# Fitting an antibody to a surface of acids and aromatic rings

How does a protein grip a surface where aspartates lie among aromatic rings and aliphatic side chains? Nonpolar groups gain from being covered, but a carboxylate gives up its water reluctantly. That is the problem posed by our target, a low-complexity protein from Cyanobacteriota, and the binder facing it is an antibody Fv.

The target, possibly one domain of the protein: MSNANLSGANLSDTDLFGANLSGAYLSNADLRNAYLSCAYLSDANLSGVNLFDANLSDAIVVNALFGRNEGLTEDMKHDLEQRGAIFGDRPPVLTPH

The starting design: VH: QVHLQQSGAELMKPGASVKISCKATGYTFTLYALEWVKQRPGHGLEWLGEINPRNGRTHYNEKFKGKATFTTDTSSNTAYMQLSSLTSEDSAVYYCSRIFTLLGEAYWGQGTSVTVSS VL: DIVMTQATPSIPVTPGESVSISCRSNKSLPEDLAVRLLYWFLQRPGQSPRLLIFRASDRASGVPDRFSGSGSGTAFTLRISRVEAADVGIYFCLQRSSRRYTFGAGTKLELK

Computed backbone of the complex, before any changes:
Amino acid sequence: MSNANLSGANLSDTDLFGANLSGAYLSNADLRNAYLSCAYLSDANLSGVNLFDANLSDAIVVNALFGRNEGLTEDMKHDLEQRGAIFGDRPPVLTPH
Amino acid sequence: QVHLQQSGAELMKPGASVKISCKATGYTFTLYALEWVKQRPGHGLEWLGEINPRNGRTHYNEKFKGKATFTTDTSSNTAYMQLSSLTSEDSAVYYCSRIFTLLGEAYWGQGTSVTVSS
Amino acid sequence: DIVMTQATPSIPVTPGESVSISCRSNKSLPEDLAVRLLYWFLQRPGQSPRLLIFRASDRASGVPDRFSGSGSGTAFTLRISRVEAADVGIYFCLQRSSRRYTFGAGTKLELK
């Protein structure tokens, strides 16, 4: 599934455990309740993705592009940015002191 | 720095219930599932299950379903495990853990000893 | 369910020796998934487990290069060259699968 075009896909409630989604195009996909634990999302485009109740525990998000995502709190966005995610709809977050 | 601080040792009678706490600091509590692990002398490590603190969703090892119950309090970044109907088989050290990450990190609480005396 | 077997429960060693610890699963996972989610831990007496190896062969931060991991499929090996006194303890493998963590029973490394 790396580099796959999944833009707008309905992936709600899908078990994506350990899935290789590196470089995937997921913009505007529905990932509600998706199980993304241990998934590789490096360089993926997740802009516009609905992430309500998605499990991103242990997911790799280096250089993954986020923005306009339902289901992410500000604290979760900050943590994802510290792990290398990029939020294209806001200024970069400073590193922790 | 990530830290998981567990409540202290418990000496319990058979048939009672016990609740163990695990306070998390140094990371975003609601982004990461938390695992519970049992260690009896001579029996190694057994995974009890996990909880997603964001929505309270749990997945239990079938062997421990009905024995262990997981909850969280996101306002205090604390996870709890309750063990019911205690027997001598429940005497063990219990850990809360983010067992590993794909980036080569692992975070374990210091362990909570539960002793069930006859 | 996945069962992880460490066939050797105890290995007596003399400092300076090299030792290998084996871990086998009863079921095949896709090779990429098995390797990515196979971990080794050391537990010293009275301590919580410490991560040594992740992704079957990658050393965790601060782990000396005399520890190495290898394997694929259903068979994995932890190698410790030039064992030191500080290496004594119990070594566990761990295989992660969807919504499950499975530990081996452990292999105790002890001084002769």

Every structure and binding outcome here is a computer prediction, not a measurement. Numbering runs sequentially along each chain and follows no antibody scheme. Binder residues are marked heavy or light, and each round modifies the incumbent, the best design so far.

## 1. Heavy 31

Suppose we change L to F at heavy position 31. Does the design become a poorer binder? Yes, it is predicted to, and we keep the start.

The leucine, in CDR-H1, rests against target D79. The phenylalanine variant yields no reliable pose, so its contacts cannot tell us why.

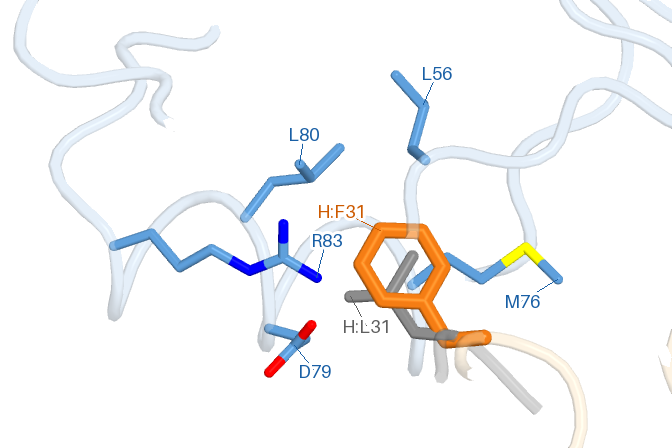
L to F at heavy position 31, with the old side chain gray, the new one orange, and target L56, M76, D79, L80 and R83 blue. Dashes in these pictures mark polar contacts in a single prediction; the text counts only contacts that most of the models share.

## 2. Light 37 and 98

Is binding preserved with L to F at light position 37 and S to V at light position 98? No, predicted binding falls sharply, and both are dropped.

Light L37 lies against target F17 and C38, while light S98 touches that same ring and hydrogen-bonds to target D15. Crowding or valine's lack of a hydroxyl could be responsible, but the pose is uncertain and the substitutions come together.

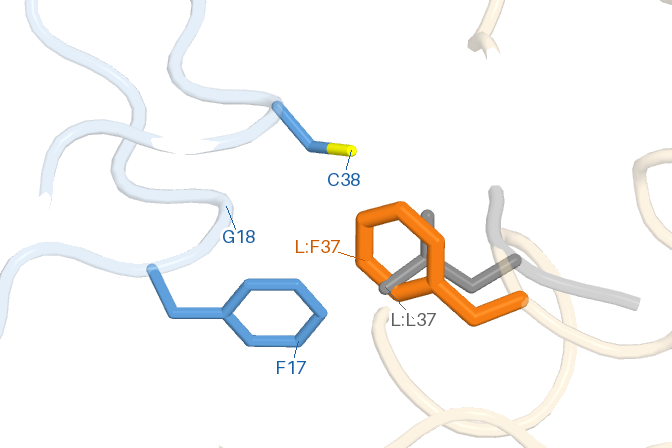
L to F at light position 37, with target F17, G18 and C38.

## 3. Heavy 52

Can you tell me whether N to S at heavy position 52 is better, worse or the same? Worse, by prediction, so asparagine stays.

Heavy N52 only grazes target N55, and serine makes no lasting contact. Elsewhere some contacts form, but light R96 loses its salt bridge to target D58 and light S98 its hydrogen bond to target D15. The cost may be indirect.

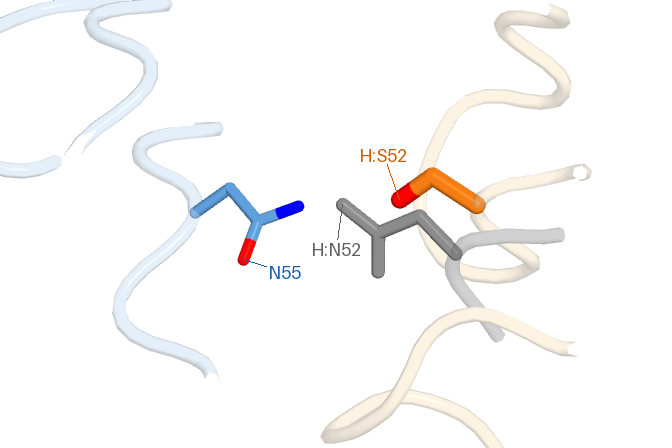
N to S at heavy position 52, with target N55.

## 4. Light 98

Would a variant with S to G at light position 98 bind better or worse than the incumbent? It is computed to bind worse, and we set it aside.

Glycine cannot offer serine's hydroxyl to target D15 and merely brushes target F17. The missing hydrogen bond is a plausible cause, as is a looser CDR-L3.

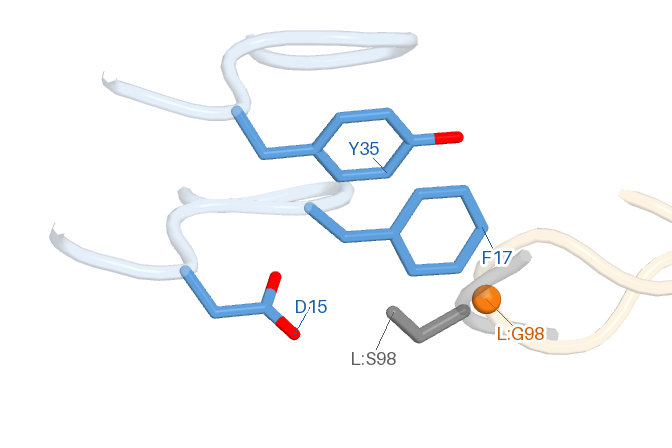
S to G at light position 98, with target D15, F17 and Y35.

## 5. Heavy 54

Suppose we change R to F at heavy position 54. Does binding suffer? Yes, the predicted loss is large, so arginine remains.

Heavy R54 hydrogen-bonds to the backbone of target L51, A54 and G71 and leans on target D53 and M76. The variant cannot be placed with confidence, but a phenyl ring has no donors for backbone carbonyls, which probably matters.

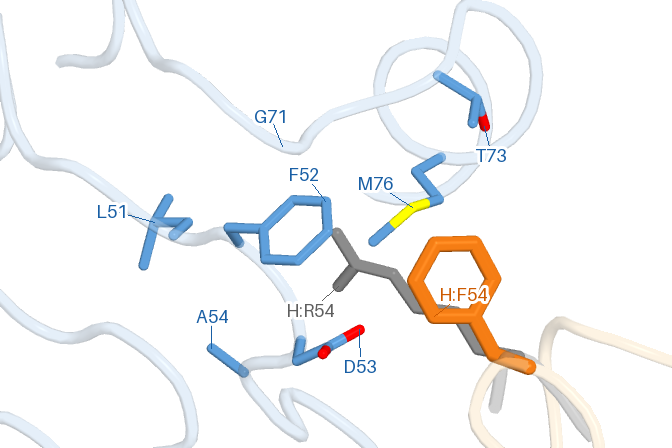
R to F at heavy position 54, with target L51, D53, A54, G71 and M76.

## 6. Light 97

Does binding survive S to K at light position 97? No, modelled binding is greatly reduced, and we keep serine.

Light S97 hardly reaches target F17, and no dependable pose emerges with lysine. The contacts do not explain so large a loss, though a long cation between light R96 and R99 might disturb the loop.

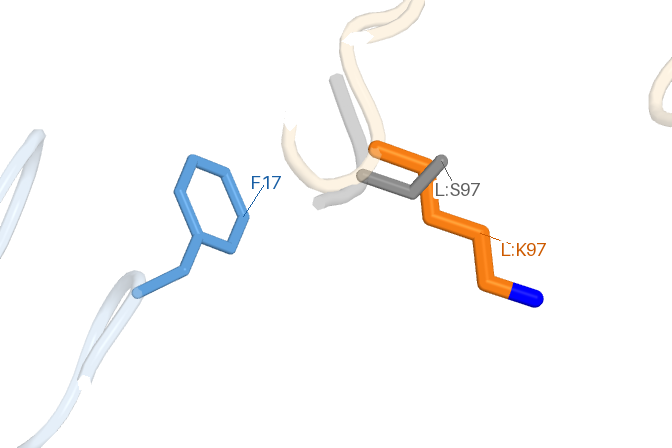
S to K at light position 97, with target F17.

## 7. Heavy 31 and 52

Is L to F at heavy position 31, together with N to L at heavy position 52, better, worse or the same? Far better, by prediction, and this becomes the incumbent.

Where leucine touched target D79, heavy F31 now nestles among target L56, L72, M76, D79 and L80, a largely nonpolar pocket. Heavy L52 settles against target N55, which asparagine only grazed. Heavy N55 gains a hydrogen bond to the backbone of target D53, while heavy T28 loses its contacts.

Remember that the same phenylalanine lost on its own in round 1. Heavy L52 may help the ring seat, but we have not seen that leucine alone, so the gain belongs to the pair.

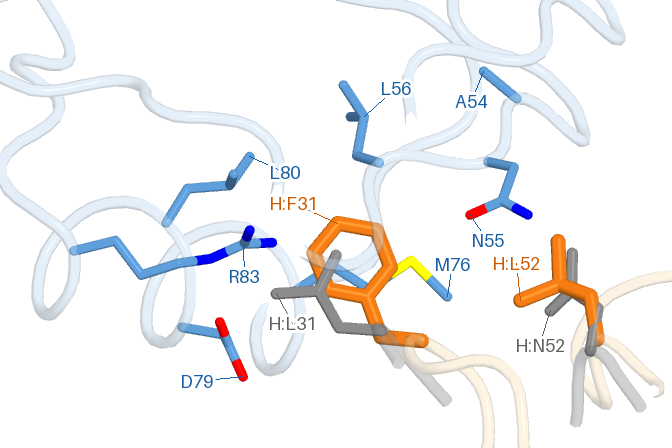
L to F at heavy position 31 and N to L at heavy position 52, with target N55, L56, M76, D79 and L80.

## 8. Heavy 31 and 54

Would F to L at heavy position 31 plus R to I at heavy position 54 bind better or worse? The prediction is worse, and neither is kept.

Leucine falls short of target L56 and L72. Isoleucine still touches target M76 but gives up arginine's hydrogen bonds to the backbone of target A54 and G71. Either loss could account for the decline.

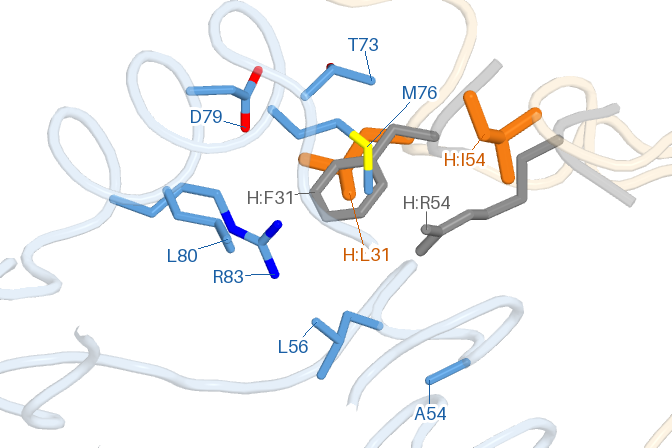
F to L at heavy position 31 and R to I at heavy position 54, with target A54, L56, M76, D79 and L80.

## 9. Light 96

Suppose we change R to A at light position 96. Is the binder poorer? Yes, it is predicted to be much poorer, and the incumbent stands.

Light R96 covers target F17, hydrogen-bonds to target Y35 and forms a salt bridge with target D58. The variant's pose is unresolved, but a methyl group presumably replaces little of that.

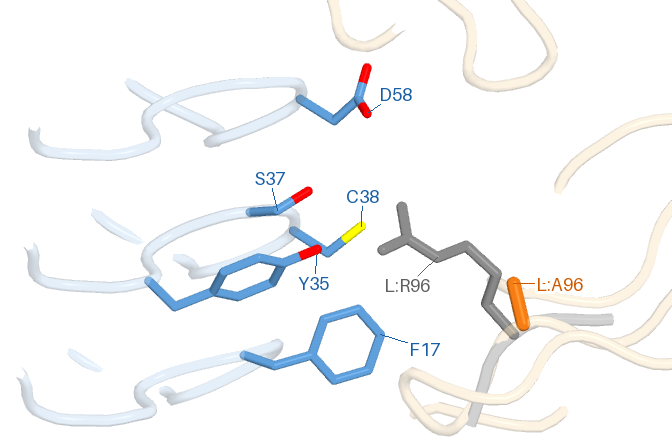
R to A at light position 96, laid onto the earlier design's pose, with target F17, Y35, S37, C38 and D58.

## 10. Heavy 32

Is binding preserved with Y to L at heavy position 32? Yes, predicted binding is essentially unchanged, and without a gain we retain tyrosine.

Leucine keeps the contact with target S57 but loses tyrosine's packing and hydrogen bonds with target D79 and R83. Those bonds apparently bring little net benefit, perhaps because water serves these charged groups about as well.

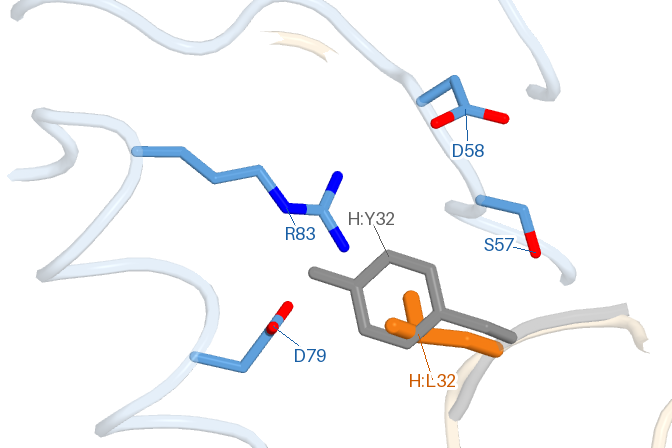
Y to L at heavy position 32, with target S57, D58, D79 and R83.

## 11. Heavy 102

Can you say whether L to D at heavy position 102 is better, worse or the same? It is computed to be better, and aspartate joins the incumbent.

Leucine lay against target I60 and R83, whereas aspartate only skims target D58 and I60, which hardly explains a gain. However, heavy T101 acquires a hydrogen bond to target D58, and light L33 now meets target G18 and Y40. The benefit may come from how the neighbouring residues settle.

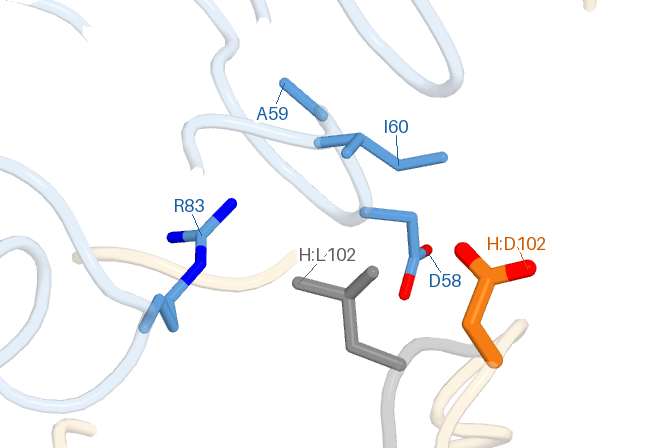
L to D at heavy position 102, with target D58, A59, I60 and R83.

## 12. Heavy 32

Would Y to K at heavy position 32 bind better or worse than the incumbent? Better, by prediction, and we carry lysine forward.

Contact with target S57 persists, and a salt bridge to target D79 replaces tyrosine's hydrogen bonds. Heavy T28 also returns to target D75 and D79. Since leucine made little difference here, the charge is the likely advantage, apparently outweighing repulsion from nearby target R83.

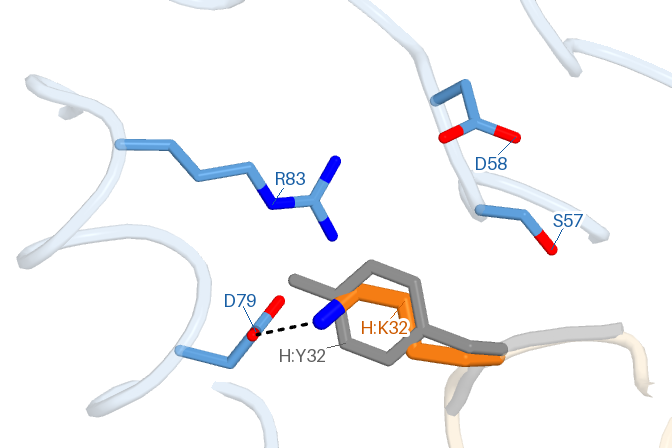
Y to K at heavy position 32, with target S57, D58, D79 and R83.

## 13. Heavy 31

Suppose we now make F to L at heavy position 31 alone. Does binding weaken? Yes, it is expected to, so phenylalanine stays.

Leucine holds target M76 and D79 but misses target L56, L72 and L80, and heavy T28 loses its contacts. This isolates the ring's value in the present design, probably its reach into the pocket.

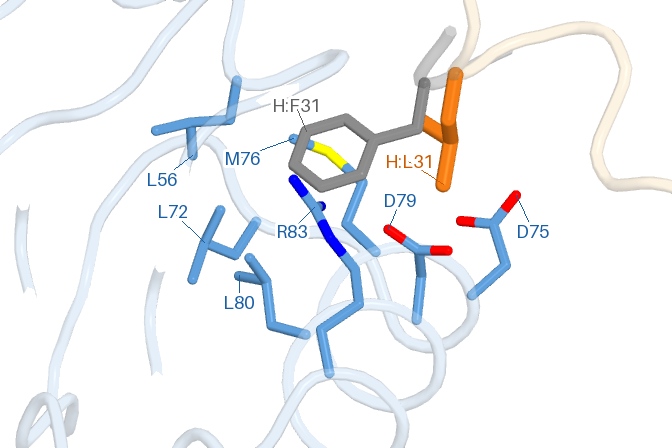
F to L at heavy position 31, with target L56, L72, M76, D79 and L80.

## 14. Heavy 31

Is binding maintained with F to H at heavy position 31? No, it drops steeply in the prediction, and histidine is discarded.

Of the pocket residues, only target M76 remains in contact. Being aromatic is evidently not enough: the smaller, polar imidazole likely pays to shed water in a place that offers it little in return.

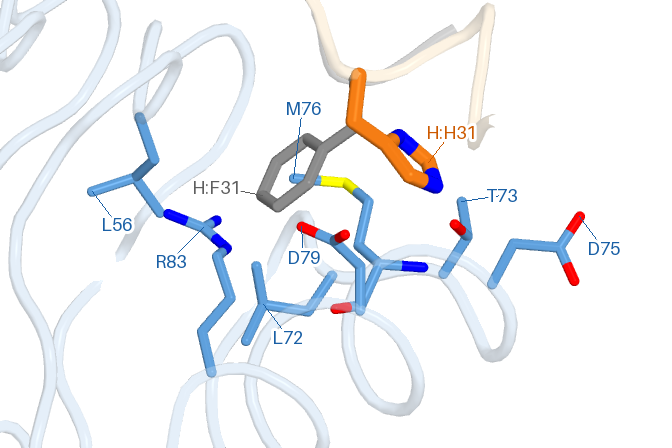
F to H at heavy position 31, with target L56, L72, M76 and D79.

## 15. Heavy 31

And is F to V at heavy position 31 better, worse or the same? Modelled binding is worse, leaving the incumbent in place.

Valine touches target D75, M76 and D79 but none of the pocket's leucines. New hydrogen bonds appear elsewhere, while heavy R54 loses those to target L51 and G71. Valine seems suitably nonpolar but too short.

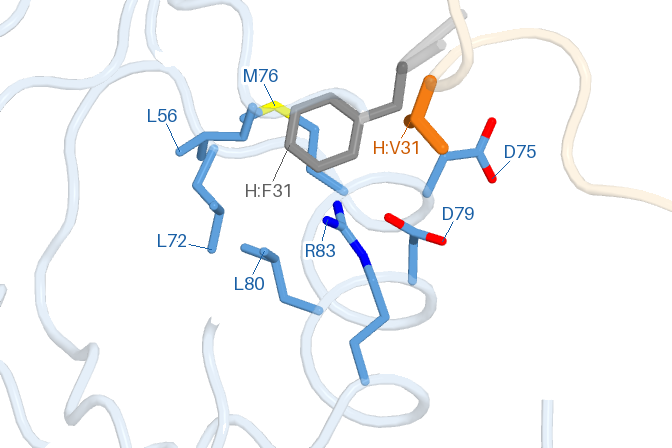
F to V at heavy position 31, with target L56, L72, D75, M76, D79 and L80.

## 16. Heavy 98 and light 99

Would R to T at heavy position 98 with R to L at light position 99 bind better or worse? Far worse, by prediction, so both arginines remain.

The salt bridges from heavy R98 to target D58 and from light R99 to target D15 vanish. Threonine finds no stable partner, and leucine keeps only target Y35. Heavy K32 also switches from target D79 to D58. Lost charge pairing is the likely cause, though we cannot divide it between the substitutions.

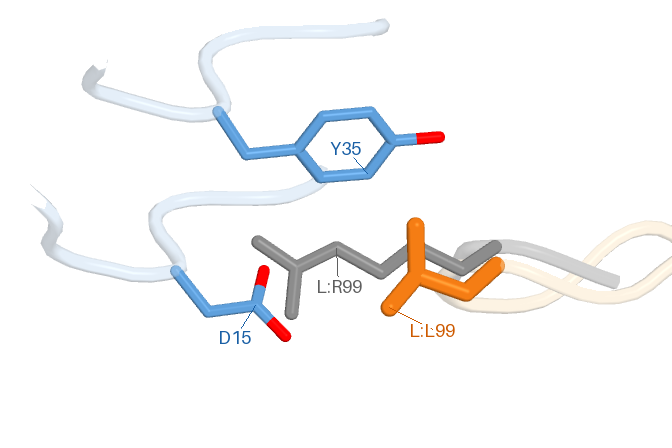
R to L at light position 99, with target D15 and Y35.

## 17. Heavy 102

Suppose we change D to L at heavy position 102. Do we get a poorer binder? Yes, the prediction is far poorer, and aspartate is retained.

Heavy D102 now rests on target I60, while the leucine variant has no trustworthy pose. The direction agrees with round 11, but earlier designs accommodated leucine, and the contacts do not explain the size of this loss.

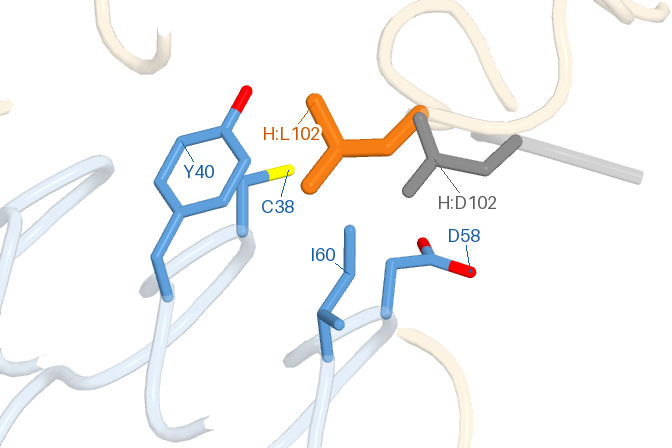
D to L at heavy position 102, with target C38, Y40, D58 and I60.

## 18. Heavy 101

Is binding preserved with T to S at heavy position 101? Yes, computed binding is about the same, and the incumbent keeps threonine.

Serine retains the packing and backbone hydrogen bond with target D58, but loses the side-chain bond to it and the contact with target C38. Those lost interactions appear dispensable here.

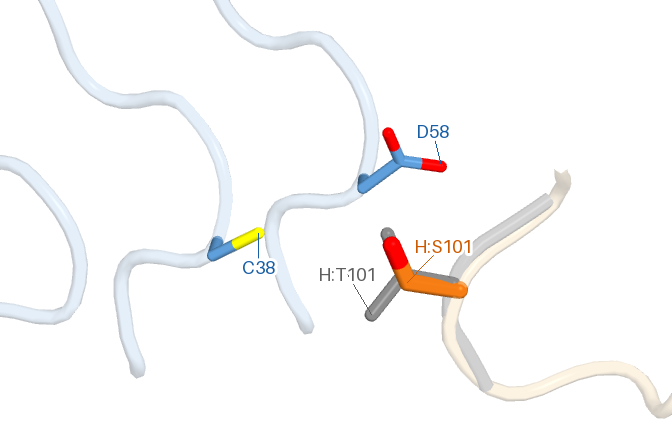
T to S at heavy position 101, with target C38 and D58.

## What does this target want from a binder?

The best design is the incumbent from round 12, predicted to bind far better than the start. Its substitutions are all in the heavy chain: L to F at position 31, Y to K at position 32, N to L at position 52 and L to D at position 102.

Its sequence: VH: QVHLQQSGAELMKPGASVKISCKATGYTFTFKALEWVKQRPGHGLEWLGEILPRNGRTHYNEKFKGKATFTTDTSSNTAYMQLSSLTSEDSAVYYCSRIFTDLGEAYWGQGTSVTVSS VL: DIVMTQATPSIPVTPGESVSISCRSNKSLPEDLAVRLLYWFLQRPGQSPRLLIFRASDRASGVPDRFSGSGSGTAFTLRISRVEAADVGIYFCLQRSSRRYTFGAGTKLELK

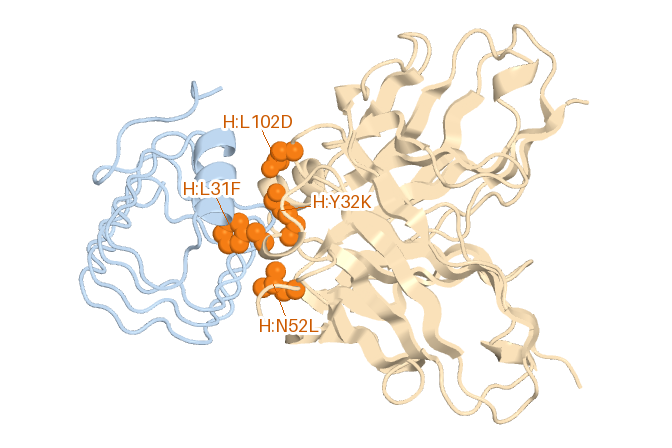
The whole final complex, with the target pale blue, the binder pale orange and the side chains that differ from the start as orange spheres.

The predictions favor a large nonpolar ring at heavy 31, reaching target L56, L72, M76 and L80, provided leucine accompanies it at heavy 52. They also favor cations facing the aspartates: heavy K32 at target D79, light R96 at target D58, and heavy R98 and light R99, tested only together, at target D58 and D15 respectively. Hydrogen-bond donors are preferred where heavy R54 meets the target backbone and light S98 meets target D15.

Charge preferences are local, however. Despite the acidic surface, aspartate is favored over leucine at heavy 102, and lysine fares badly at light 97. Heavy 101 accepts either threonine or serine. What the predictions tell us to avoid is a smaller or polar side chain in the pocket at heavy 31, serine at heavy 52, and trading the tested arginines or the light S98 hydroxyl for groups that cannot make their polar contacts.